Designing a minibinder against a Sel1 repeat protein

The target was a Sel1 repeat protein from Bacteroidota.

Target sequence: MMLAYGNGQGIEQNPEKAFEYALKCANNNDATCMWNVVNCYLTGNGVNADISKFKEWILKLAKLPNPENLALSGNITSARLELANFYKAGEYFEKDNYQSYLWYLIYNEYKVDFSILKQEEVITEIKLLEKSLSKKQIKNASTDAEKLLGRKLNNIDKLYKNSL

Starting binder sequence: MSEKAEKLVKKAARVLREANEKNGGKLTEKQIRLVAIAIVFHYEAGSLGNINPSQIEDTAEALGMTPEQFRELLPAVAEELEKLQ

The two are predicted to dock like this:
Amino acid sequence: MMLAYGNGQGIEQNPEKAFEYALKCANNNDATCMWNVVNCYLTGNGVNADISKFKEWILKLAKLPNPENLALSGNITSARLELANFYKAGEYFEKDNYQSYLWYLIYNEYKVDFSILKQEEVITEIKLLEKSLSKKQIKNASTDAEKLLGRKLNNIDKLYKNSL
Amino acid sequence: MSEKAEKLVKKAARVLREANEKNGGKLTEKQIRLVAIAIVFHYEAGSLGNINPSQIEDTAEALGMTPEQFRELLPAVAEELEKLQ
């Protein structure tokens, strides 16, 4: 039902109803639905564009726990990487190199999906970003990232390694 | 990784290598293997249709393909993997 309303299958399309279904689904913490809601608020598809809601939902998505089924990780991993890039550039969020760094650490935790093609680029960006941070910030970053998530981070020892 | 998974990865990698060569793609052998692992993982989970669109776009570009061509390649790879079951 949701796909028939939102993706243009057939000659009939109702983006407002597709958004309503995506939102209900996203409120149950479904990462695919959350990704759809994020993009709907950003682009104004089926709902008025709303940057505040876009920011709220991409943060919710990026903070989801890593799924036991790794095939569900791609939207979560992408949200984490986009947050890192948004904070670094000051796009949608106020520029904040430290927040960017925290989101790169979180992205690093779970990078076994298609984002692997970007790992060398990400490692390069992390090293550049660290030049803008104090030694104290770098030392505290994993703890602060864990506070953002409310749990321990994995894979920190692999931060500068191209995984796989 | 299991012997079964390795067979699937080798098969997916072969299809990707051929596509990369045919389309003038930029993937190295290491990257072809990594993409193959991701495809096999999604295939085994039944989630090839749920890959993030920006990841589809990036991978397609690296292979010298459009996103639509890459999306069509995924079920073709899955069909080849089914033959190994």

All structures and outcomes here were computed predictions, untested by experiment.

1. In the I51->H design, predicted recognition of the target was poorer than in the parent sequence, which at this point was the starting binder. The mutation made a hydrophobic loop residue more polar. Neither binder could be placed reliably on the target, so contacts offered no explanation.

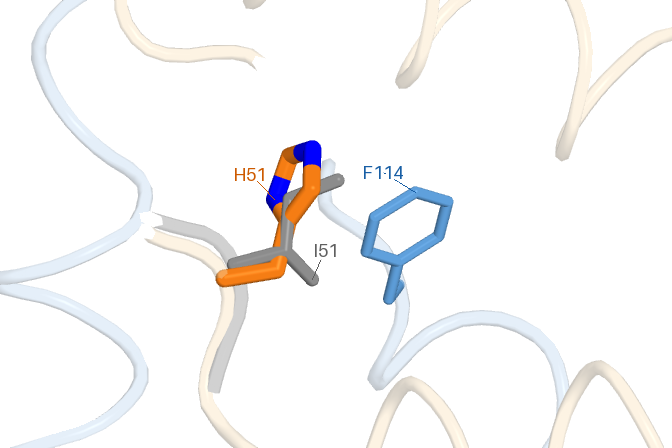
I51->H near target F114, with the old binder overlaid on the new pose, the old side chain gray, the new one orange and the target residue blue. Dashes in these pictures mark polar contacts in a single prediction; the text counts only contacts that most of the models share.

2. The binder with A38->M was a weaker predicted hit than the parent sequence. A small side chain in helix 2 became long and flexible, but with no dependable pose before or after, the cause remained open.

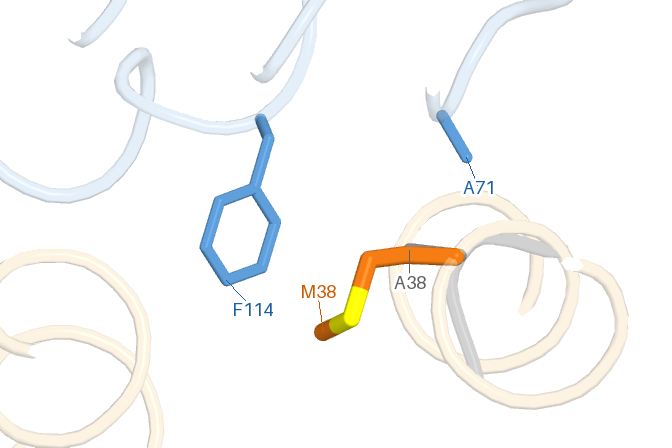
A38->M with target A71 and F114, the old binder overlaid on the new pose.

3. Carrying A45->S and T59->P, the binder was expected to attach less firmly than the parent sequence. Serine added a hydroxyl to helix 2, and proline, which lacks a backbone amide hydrogen, may have disturbed helix 3. The pose stayed uncertain, and neither mutation could be blamed separately.

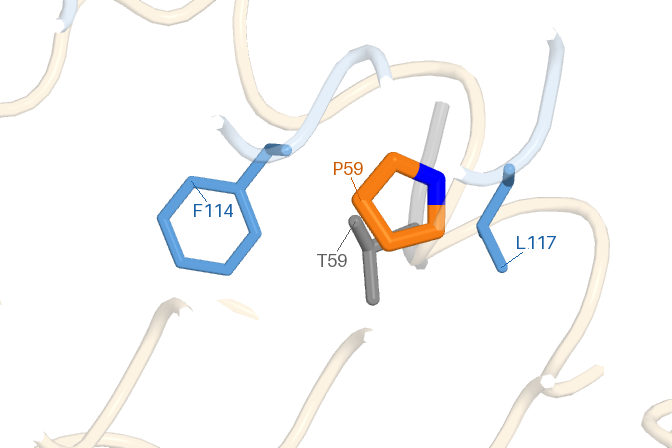
T59->P with target F114 and L117.

4. The E21->K design was predicted to bind more avidly than the parent sequence, and it became the new parent. The binder now took up a well-defined position on the target, although its K21, in helix 1, made no lasting contact there. The charge reversal may have acted indirectly, through the binder's fold or its overall electrostatics.

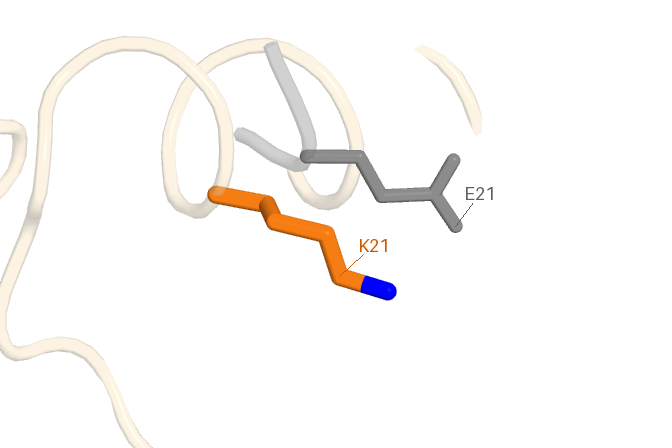
E21->K, with no target residue near enough to draw.

5. The K11->E design bound far worse than the parent sequence, according to the prediction. Binder K11, also in helix 1, had no persistent contact with the target, yet with glutamate there the pose became uncertain. The contacts did not account for this loss.

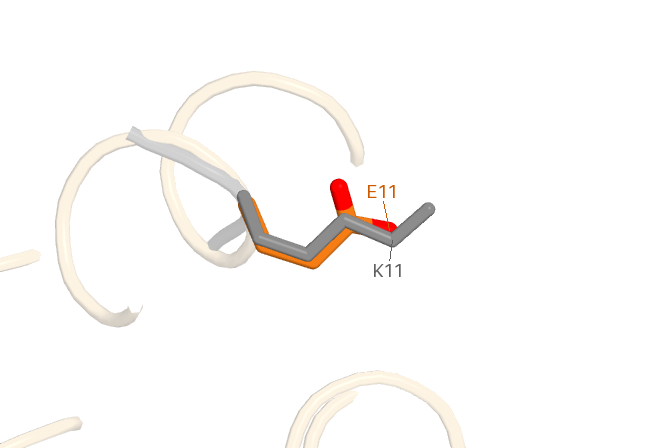
K11->E overlaid on the earlier pose, with no target residue within drawing distance.

6. In the V15->I design, modelled recognition was far poorer than in the parent sequence. Binder V15, in helix 1, had no steady partner on the target, but one extra carbon left the complex poorly defined. Disturbed packing within the binder was a possibility, though the interface gave no evidence for it.

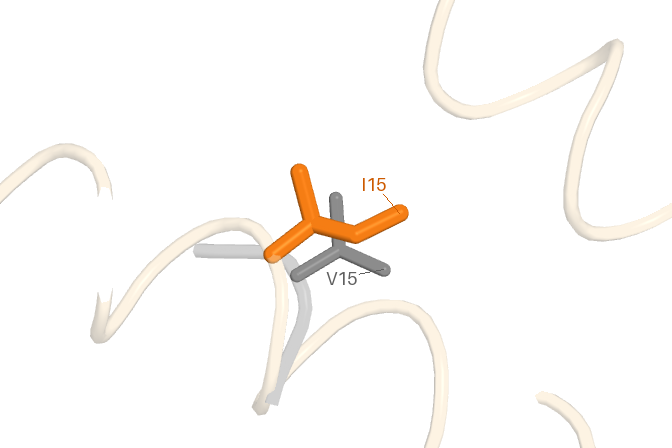
V15->I, with no target residue close enough to show.

7. The binder with A38->T was a far weaker computed hit than the parent sequence. Its A38, in helix 2, had nestled against target D113 and F114, whereas threonine gave no reliable pose. Methionine had also fared worse here in the starting binder, suggesting that this spot had little room beyond a methyl group.

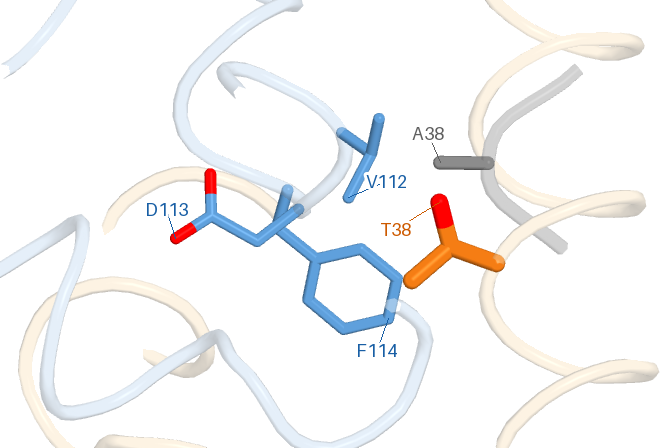
A38->T with target V112, D113 and F114.

8. Carrying N52->D, the binder was predicted to attach far less firmly than the parent sequence. Its loop residue N52 had rested against target W35, G74 and N75 and hydrogen-bonded to N75 and S78. With aspartate, no clear pose remained. The two side chains are alike in shape, so the likely trouble was losing the amide's hydrogen-bond donor or bringing a charge into a close-fitting site.

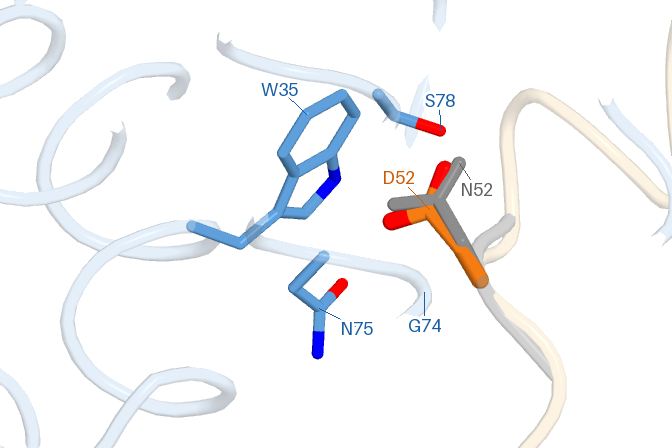
N52->D overlaid on the earlier pose, with target W35, G74, N75 and S78.

9. The design with I39->R and N50->W was expected to bind far less avidly than the parent sequence. Binder I39, in helix 2, had packed against target F114, while N50, in the loop, had only grazed target L72. The new design had no settled placement. A charge beside the aromatic ring or extra bulk in the loop could have been responsible, but the two were not tested apart.

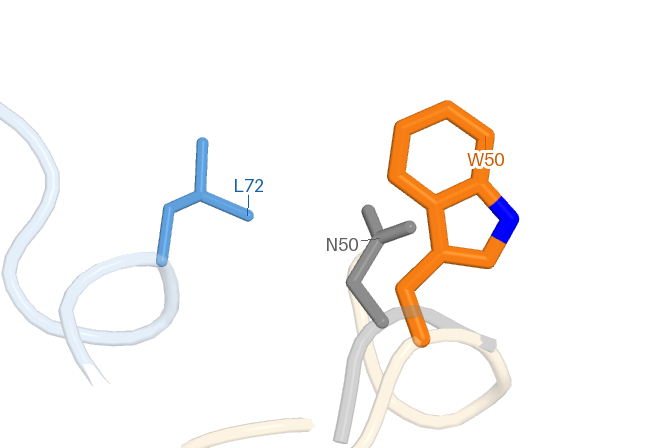
N50->W overlaid on the earlier pose, with target L72.

10. The design with L34->K and Q55->A bound far worse than the parent sequence in the prediction. In helix 2, binder L34 had leaned on target I116 and N162. In helix 3, binder Q55 had hydrogen-bonded to target S78 and D113 and lain against F114. Charging a hydrophobic contact, removing those hydrogen bonds, or both could have explained why the pose was no longer dependable.

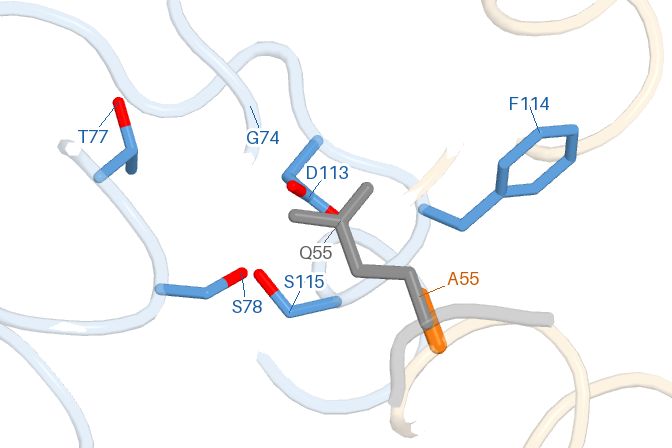
Q55->A with target residues including T77, S78, D113 and F114.

11. In the design with A45->L and E57->K, computed recognition was far poorer than in the parent sequence. Binder A45, in helix 2, had just brushed target N69 and A71, and binder E57, in helix 3, had held no consistent contact. The mutated binder could not be placed with confidence, and such sparse contacts did not reveal why.

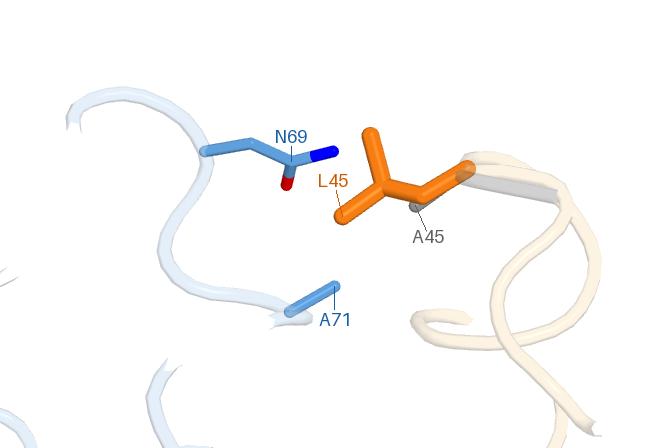
A45->L overlaid on the earlier pose, with target N69 and A71.

12. The binder with Q55->D was a far weaker predicted hit than the parent sequence. This time the helix 3 glutamine was changed alone, and that was enough to leave the pose unresolved. Being shorter, aspartate probably could not reproduce the hydrogen bonds to target S78 and D113 or the packing against F114, and its charge may have repelled D113.

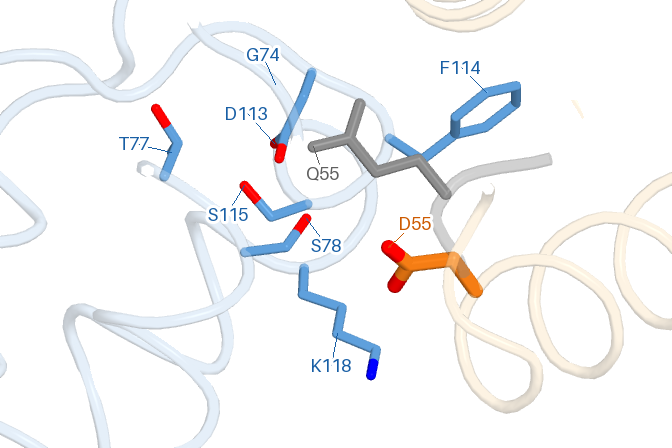
Q55->D with target residues including S78, D113, F114 and K118.

13. Carrying Q31->Y and H42->V, the binder was expected to attach far less firmly than the parent sequence. Both positions lay in helix 2, where Q31 had met target L117 and H42 had met target A71 and F114. No convincing pose survived. Tyrosine may have been too bulky or valine too short, though their effects could not be separated.

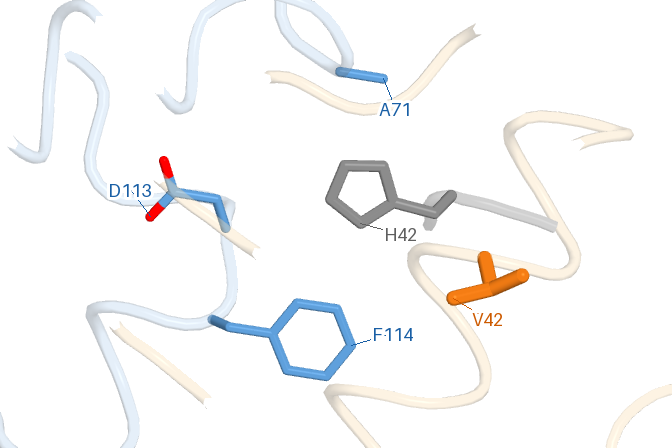
H42->V overlaid on the earlier pose, with target A71, D113 and F114.

14. The design with K11->E and F41->R was predicted to bind far more avidly than the parent sequence, and both mutations were carried forward. Binder F41, in helix 2, had packed against target L70, A71 and V112. R41 kept the V112 contact and hydrogen-bonded to the backbone of target V112 and L164, a role suited to arginine's long stem and donor-rich tip. Nearby, binder I37 gained contact with target I116, and binder H42 and A45 with target L70. Binder H42 no longer packed against target A71, nor binder N52 against target N75. Position 11 still had no steady target contact, and K11->E alone had been far worse in the same parent, so the gain most likely came from adding F41->R.

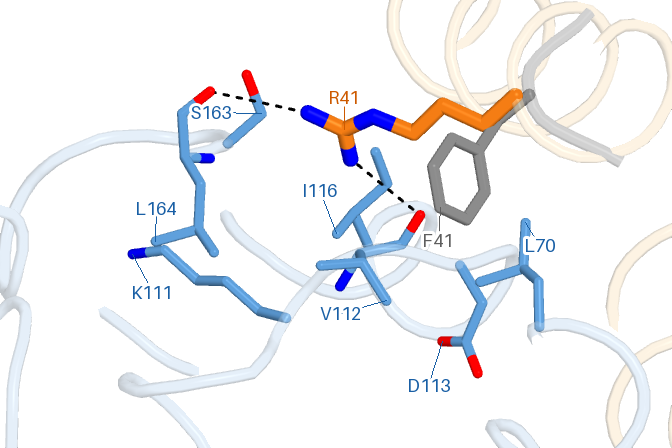
F41->R with target residues including L70, V112, I116 and L164.

15. The V35->W design bound far worse than the new parent sequence, as modelled. Binder V35, in helix 2, had fitted against target F114 and L117, while tryptophan left no trustworthy pose. Its large ring probably overfilled a space suited to a compact hydrophobic group, and the parent was retained.

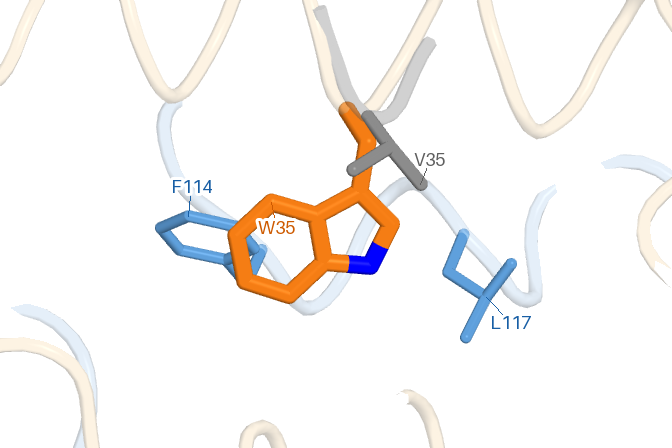
V35->W overlaid on the earlier pose, with target F114 and L117.

The best binder overall was design 14, which carried K11->E, E21->K and F41->R. It had a confidently modelled interface and was predicted to bind far better than the starting binder.

Final binder sequence: MSEKAEKLVKEAARVLREANKKNGGKLTEKQIRLVAIAIVRHYEAGSLGNINPSQIEDTAEALGMTPEQFRELLPAVAEELEKLQ

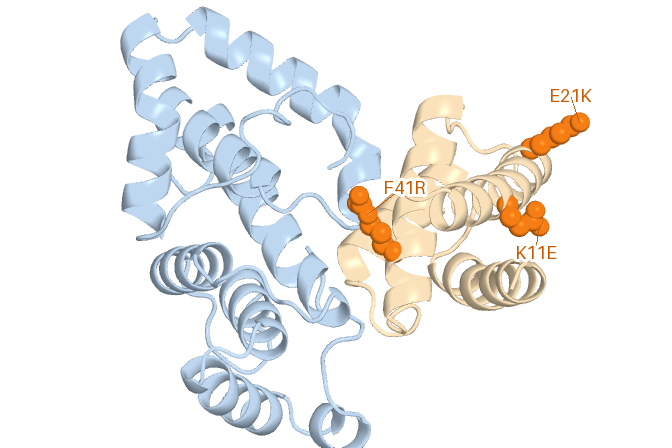
The whole final complex, with the target pale blue, the binder pale orange and the side chains that differed from the start as orange spheres.

The predictions favored a binder that surrounded target F114, using V35, A38, I39 and H42 from helix 2, together with I51, Q55, T59 and F70. Binder L34 and I37 extended this hydrophobic surface to target I116, while binder H42 and A45 covered target L70. Among the residues tried, small alanine was preferred at binder position 38 and compact valine at 35.

Around that core, the predictions favored hydrogen-bond donors: arginine at 41 reaching the target backbone, asparagine at 52 bonding to target N75, and glutamine at 55 bonding to target T77, S78 and D113. Salt bridges joined binder K30 to target E120 and binder D58 to target K118, though neither was probed by mutation. The changes to avoid were added bulk at binder positions 35 and 38 and aspartate in place of the amides at 52 and 55. Helix 1 also called for care, since lysine was favored at 21 and single mutations at 11 and 15 sharply reduced predicted binding, although none of these positions held a steady contact with the target.